# A minibinder for a Fusobacterium ComEA family DNA-binding protein

Target, a ComEA family DNA-binding protein from Fusobacterium: MSFLSFSLETEYKVIYSDNNFGKLDINKVTQEEMLKAGVAPSYVSKIINFRDIKGGIESIEELDRINGIGKKTCEKLEKYFFIKENYQINPLEINKADETTLVYYGFSKKEIKSILKYREENRRIDGNIQLKKLISQKNYEKYKDLIKYDIF

Starting binder: MISREEFEEKYDREQLERYQQDLLENYQSFMEGMERRGNSARIRENMEQYRREFEEQYEFLQRLIERKAQ

Modelled complex:
């Protein structure tokens, strides 16, 4: 029996373990349920607000985009929550979104600066062709069909 | 943002037609994108709200375009 053979079998067992037992669905959980589970009230309100703005939390790590929540806090919060793909990301009003909203959607500081500067100089981003020039290819592909370009 | 008054005062017919075409293209892209994401109640609400906004804005631009064609 080789060491390599044993390692592969162990990895398969870990893959099938249920890591979600006793955790809350972060995209469906209520404020009351989080408080009851022992999540600090300040984090409860921040999680709700983030979820309301973006429409869904795609990973617990995303919470470090929130002012007052860093990577260490996200690691602590992981014990309370799991992610189930039962959410819909909110449409983004690209010409009205403030800096906080753009941060929550995961745009970099450079991308946000580019978006806001373009809006200031040109009054609006007209459509996907213009947006593609302002943000990364990764973010463009992720969001191109979620963007609202309203004129009023 | 460009106000309704600004559209009335500063833009000629050709510019308004271009804006109306952009509005239609953006609407179609959004609706196709929402349809690809599914048919949940939230998706239907997002599509319905955007449809109402689009119809209002499209009709506004159409009336201006017709007025300037006189």
């Amino acid at each position: 029996m080789s060491f390599l053979s044993f390692s592969l079998e162990t990895e398969y067992k870990v893959i099938y373990s249920d890591n979600n037992f006793g955790k809350l669905d972060i995209n469906k959980v209520t404020q009351e349920e989080m408080l009851k589970a022992g999540v600090a009230p300040s984090y409860v309100s921040k999680i709700i607000n983030f979820r309301d703005i973006k429409g869904g939390i795609e990973s617990i790590e995303e919470l470090d985009r929130i002012n007052g929540i860093g990577k260490k806090t996200c690691e602590k919060l992981e014990k309370y929550f799991f992610i189930k793909e039962n959410y819909q990301i909110n449409p983004l009003e690209i010409n009205k979104a403030d800096e906080t909203t753009l941060v929550y959607y995961g745009f970099s500081k450079k991308e946000i600066k580019s978006i806001l500067k373009y809006r200031e100089e040109n009054r609006r981003i007209d459509g996907n062709i213009q947006l593609k020039k302002l943000i990364s290819q990764k973010n463009y592909e992720k969001y191109k069909d979620l963007i609202k370009y309203d004129i009023f | 943002m460009i106000s309704r008054e600004e559209f009335e005062e500063k833009y000629d017919r050709e510019q308004l037609e271009r804006y109306q075409q952009d509005l239609l293209e953006n609407y179609q892209s959004f609706m196709e994108g929402m349809e690809r994401r599914g048919n949940s109640a939230r998706i239907r609400e997002n599509m319905e709200q955007y449809r109402r906004e689009f119809e209002e804005q499209y009709e506004f631009l159409q009336r201006l375009i017709e007025r300037k064609a006189q």

All structures and binding effects described here were computed rather than measured.

## Trial 1: N46->R

N46->R was predicted to be deleterious relative to the starting design, the first reference. N46, in the binder's third helix, had rested against P91 in a target loop. The variant could not be placed reliably on the target, but a charged side chain may be a poor partner for proline's nonpolar ring.

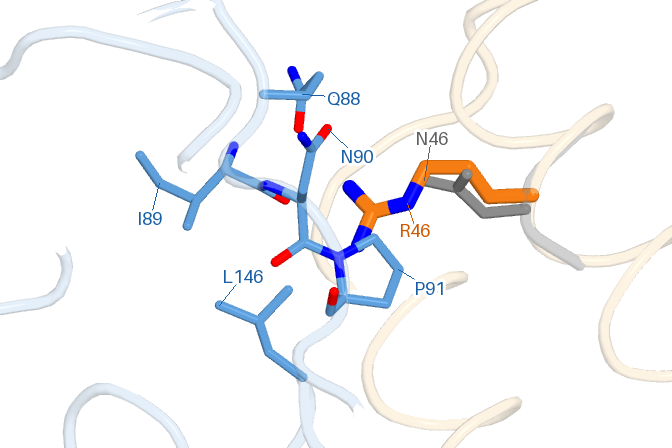
N46->R near target Q88, N90 and P91, with the old side chain in gray, the new one in orange and target residues in blue. Dashes in these pictures mark polar contacts in a single prediction; the text follows the consensus of the predictions, so the two can differ.

## Trial 2: N46->W

With N46->W, the modelled interaction got much stronger. Tryptophan kept the contact with target P91 and extended it to Q88 and N90, suggesting that this loop suits a broad, flat ring. Binder M1 and Q57 also gained hydrogen bonds to the backbone of target R123 and I151, respectively. This variant became the reference.

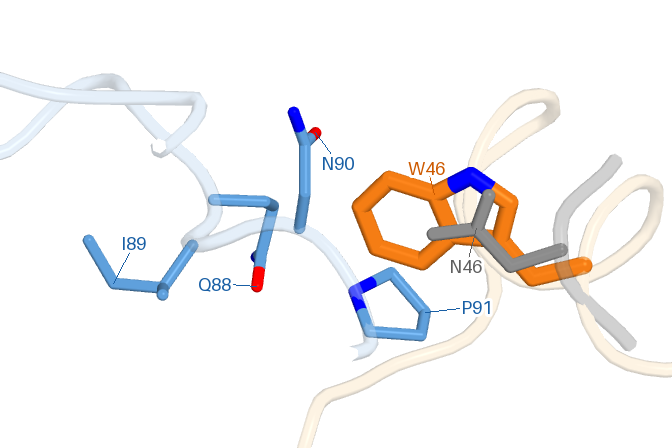
N46->W beside target Q88, I89, N90 and P91.

## Trial 3: R4->M + F30->E + I43->D

R4->M + F30->E + I43->D scored far below the reference and gave no dependable pose. R4, in the first helix, had lain against target F152, while I43, in the third, grazed Q88. F30, in the second, had nestled among target P91, L146 and K148. Burying a carboxylate there could be costly, but the three changes cannot be separated.

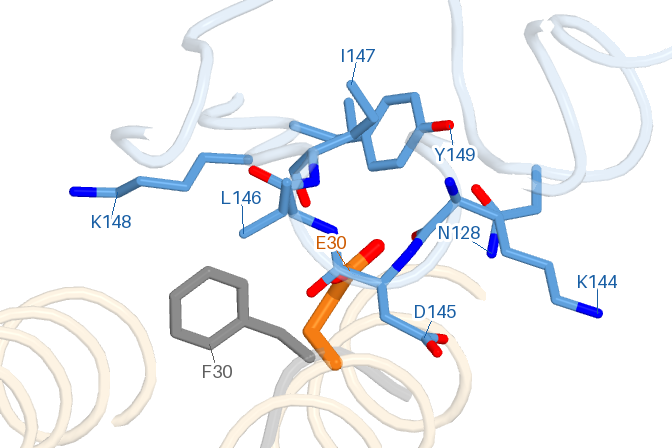
F30->E near target L146, I147 and K148.

## Trial 4: R4->L + E6->I + F30->K

R4->L + E6->I + F30->K was predicted to weaken binding greatly, and the binder's placement was uncertain. Besides replacing R4, it removed the acid that paired binder E6 with target R123 and put a positive charge in place of F30's ring. Any of these could have contributed.

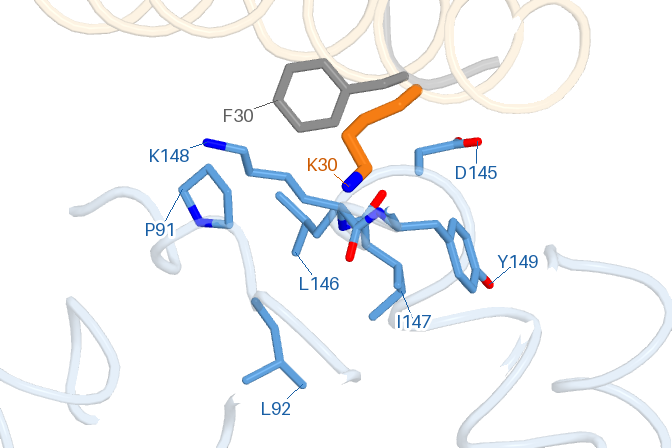
F30->K near target P91, L146 and K148.

## Trial 5: R4->L

R4->L alone strongly underperformed in silico. Leucine did not keep arginine's contact with target F152, and the binder's M1 and E6 lost a hydrogen bond and a salt bridge to target R123. Arginine's long side chain, whose flat charged tip can stack on aromatic rings, may help hold this end of the binder in place. The previous trial's drop therefore need not have come from E6 or F30.

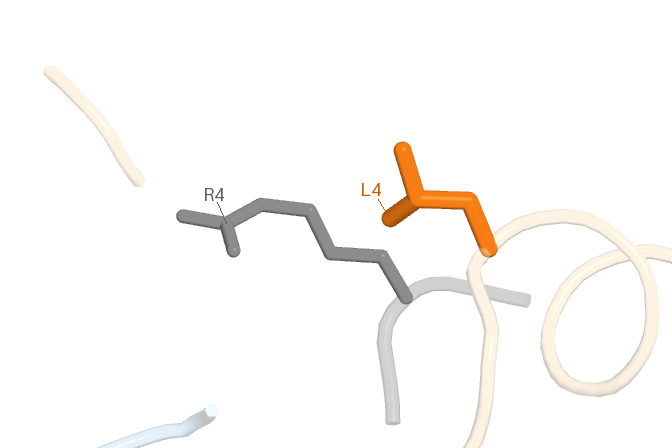
R4->L, with no target residue close enough to be drawn.

## Trial 6: R37->Y + W46->L + Y50->D

The modelled interaction became much weaker with R37->Y + W46->L + Y50->D, and no trustworthy pose emerged. Binder R37, in the second helix, had touched target L146, W46 had covered Q88, N90 and P91, and Y50, in the third helix, had leaned on K148. Losing two aromatic surfaces was a plausible cost, though no single change could be blamed.

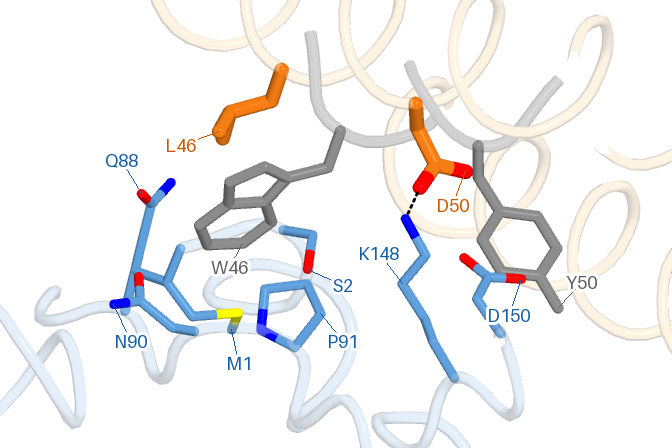
W46->L and Y50->D near target Q88, N90, P91 and K148.

## Trial 7: I2->E

I2->E was predicted to be neutral and was not kept. In the binder's N-terminal loop, glutamate retained isoleucine's contact with target R123 and added salt bridges to R123 and R124. Meanwhile, binder M1 and E6 lost their polar links to R123, so the new charge apparently traded one set of interactions for another.

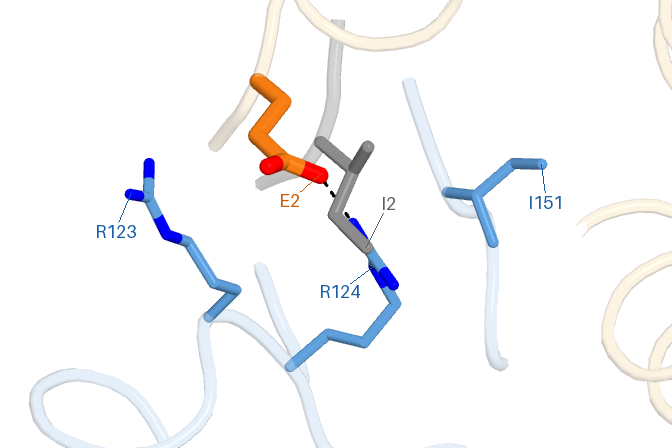
I2->E beside target R123, R124 and I151.

## Trial 8: G33->V

G33->V was predicted to be strongly deleterious. G33, in the second helix, had only brushed target D145, whereas valine pressed against it, and binder M1 lost its hydrogen bonds to target R123. A branched, nonpolar group may crowd the aspartate and shield it from water, so the absence of a side chain could be useful here.

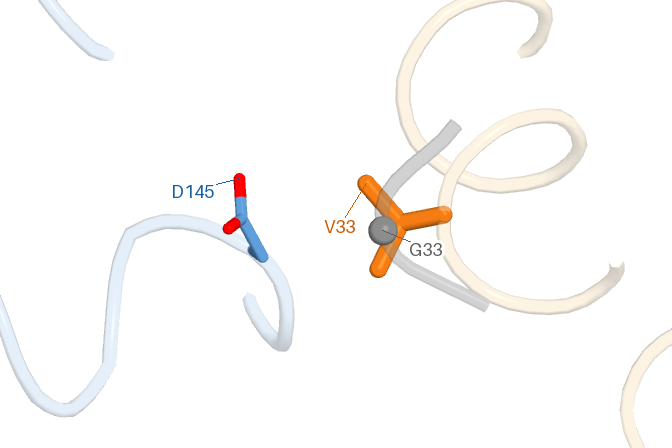
G33->V beside target D145.

## Trial 9: R37->Y

On its own, R37->Y scored far below the reference. Tyrosine kept arginine's contact with target L146, reached Q88 and hydrogen-bonded to the backbone of I89. However, binder W46 lost Q88, and binder L61 lost target I151. The ring may have competed with W46, and removing a positive charge near target D145 may also have mattered.

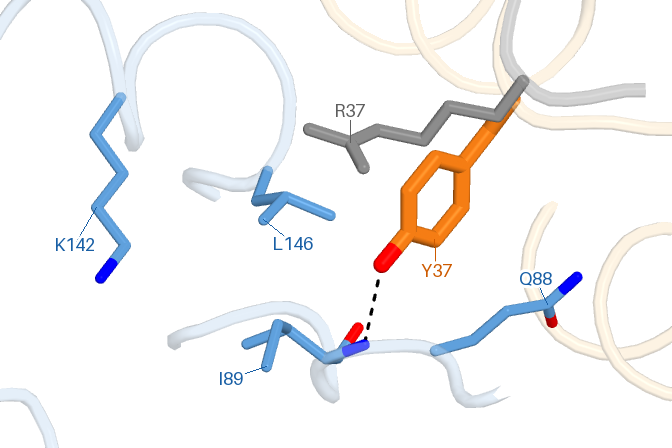
R37->Y among target Q88, I89, K142 and L146.

## Trial 10: Q49->R

Q49->R was predicted to weaken binding. Q49, in the third helix, had lightly touched target K148, while arginine made no persistent contact. Repulsion between the positive charges is a possible reason, though the contacts reveal little.

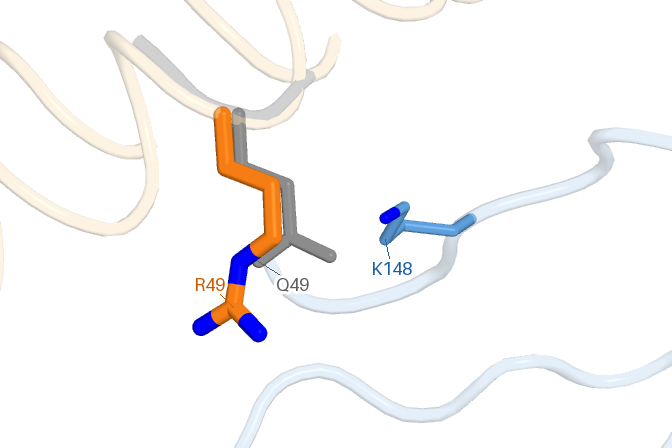
Q49->R near target K148.

## Trial 11: F7->L

F7->L outperformed the reference in silico and replaced it. In the first helix, phenylalanine had touched target I151 and F152, whereas leucine touched only F152. Binder Y19 and L23 gained contacts with target R124 and D150, respectively, and binder E53 no longer sat close to the like-charged D150. The smaller hydrophobic side chain may have let the target's C-terminal tail settle more comfortably.

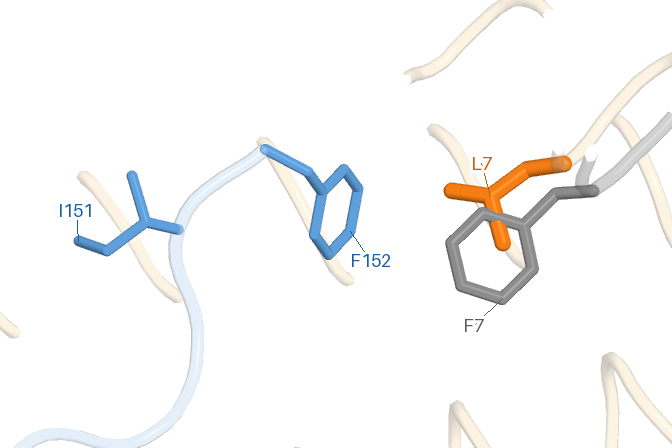
F7->L beside target I151 and F152.

## Trial 12: M34->Q

M34->Q made the modelled interaction much weaker. Methionine, in the second helix, had skimmed target D145 and L146. Glutamine hydrogen-bonded to the backbone of D145, but binder I2 and Y19 lost contact with target R124. The contacts do not readily explain so large a drop, although a polar amide may be a poor substitute for a nonpolar side chain beside L146.

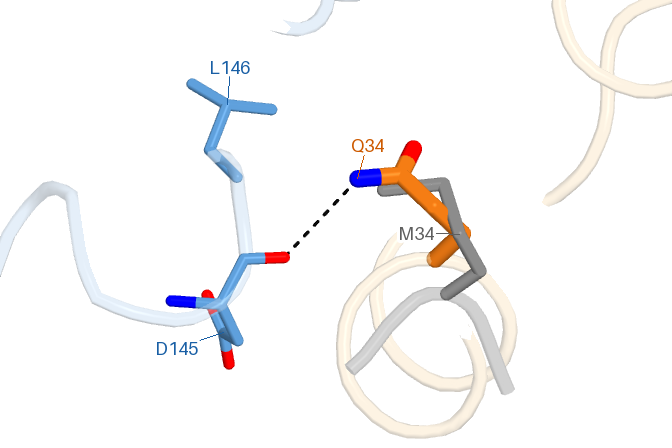
M34->Q beside target D145 and L146.

## Trial 13: S29->N + R42->K + Y50->F

S29->N + R42->K + Y50->F was predicted to be beneficial, and all three changes were carried into the new reference. In the second helix, position 29 exchanged a hydrogen bond to target N128 for contact with K144. In the third, K42 stayed at the fringe by target Q88, and F50 rested on K148 as tyrosine had, without needing a hydroxyl. Binder D22 newly engaged target G127 and N128, including a hydrogen bond to the N128 backbone. That rearrangement may have helped, but no individual change can be credited.

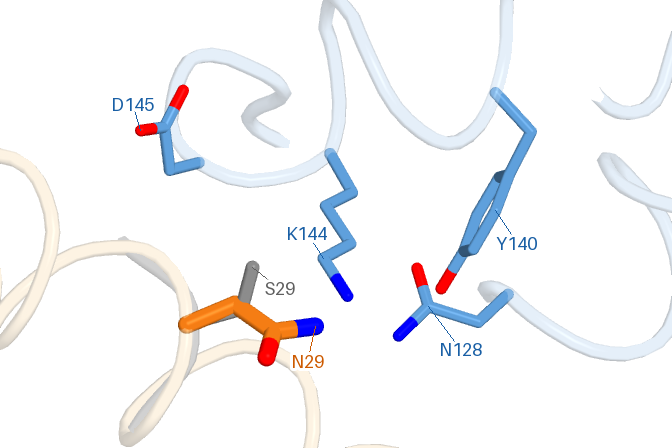
S29->N near target N128, Y140, K144 and D145.

## Trial 14: E59->A

E59->A scored about level with the reference and was not adopted. Neither glutamate nor alanine at this third-helix position had lasting contact with the target, which fits the neutral prediction.

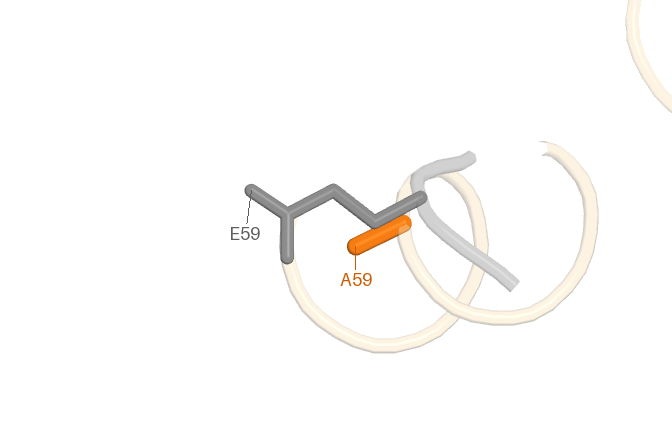
E59->A, with no target residue close enough to be drawn.

## Trial 15: D22->A

D22->A underperformed in silico. Aspartate, in the second helix, had sat against target G127, N128 and I129 and hydrogen-bonded to the backbone of the latter two. Alanine lost all of this and the pose shifted, breaking the salt bridge between binder R37 and target D145. A short carboxylate is well suited to accepting hydrogen bonds from backbone NH groups at the start of a helix, so D22 probably acted as an anchor.

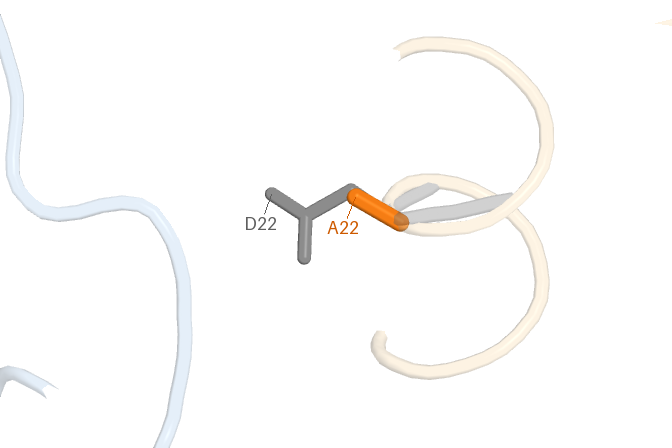
D22->A, with no target residue close enough to be drawn.

## Trial 16: S3->T + Q57->K + E59->A

S3->T + Q57->K + E59->A was predicted to weaken binding. Positions 3, in the N-terminal loop, and 59 stayed clear of the target. In the third helix, K57 kept glutamine's packing and backbone hydrogen bond with target F152, but exchanged contact with I151 for a salt bridge to D150. Since E59->A alone had been neutral, Q57->K is the likeliest cause, though it was not separated from S3->T.

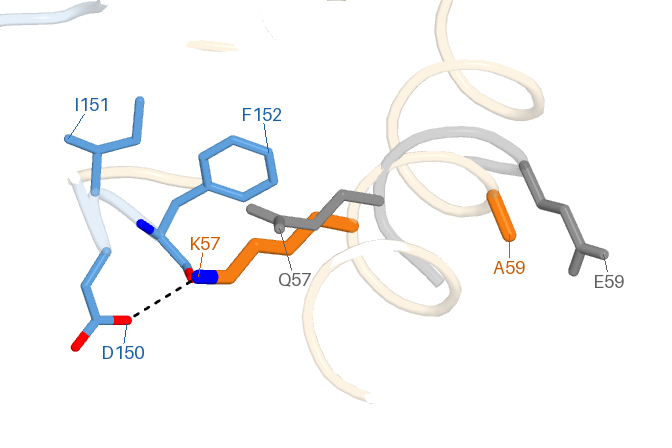
Q57->K and E59->A, with target D150, I151 and F152.

## What this target wants from a binder

The best design came from trial 13 and carried F7->L + S29->N + R42->K + N46->W + Y50->F. It scored far above the starting design, with a confidently predicted interface.

Final binder: MISREELEEKYDREQLERYQQDLLENYQNFMEGMERRGNSAKIREWMEQFRREFEEQYEFLQRLIERKAQ

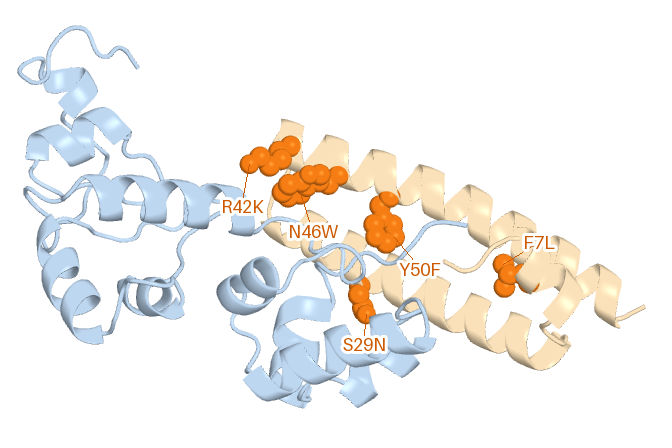
The final complex, with the target in pale blue, the binder in pale orange and the side chains that differ from the start as orange spheres.

The predictions favor a broad aromatic side chain at binder position 46, covering target Q88, N90 and P91. Nearby, binder F30 and F50 rested against target K148, with F30 also reaching P91 and L146, though neither position was tested alone. Around target F152, they favor arginine over leucine at binder position 4 and leucine over phenylalanine at 7, with binder Q57, F60 and L61 also lining that site.

Among polar contacts, the predictions favor aspartate at binder position 22, facing the backbone of target N128 and I129, and arginine at 37, paired with target D145. Further salt bridges joined binder E6, E25 and R36 to target R123, K132 and D145, respectively, but their individual worth was not established.

The predictions also favor keeping glycine at binder position 33 and methionine at 34, while avoiding arginine at 46 or 49 and tyrosine at 37. Extra hydrogen bonds and salt bridges did not by themselves improve predicted binding, perhaps because they often came at the expense of existing contacts.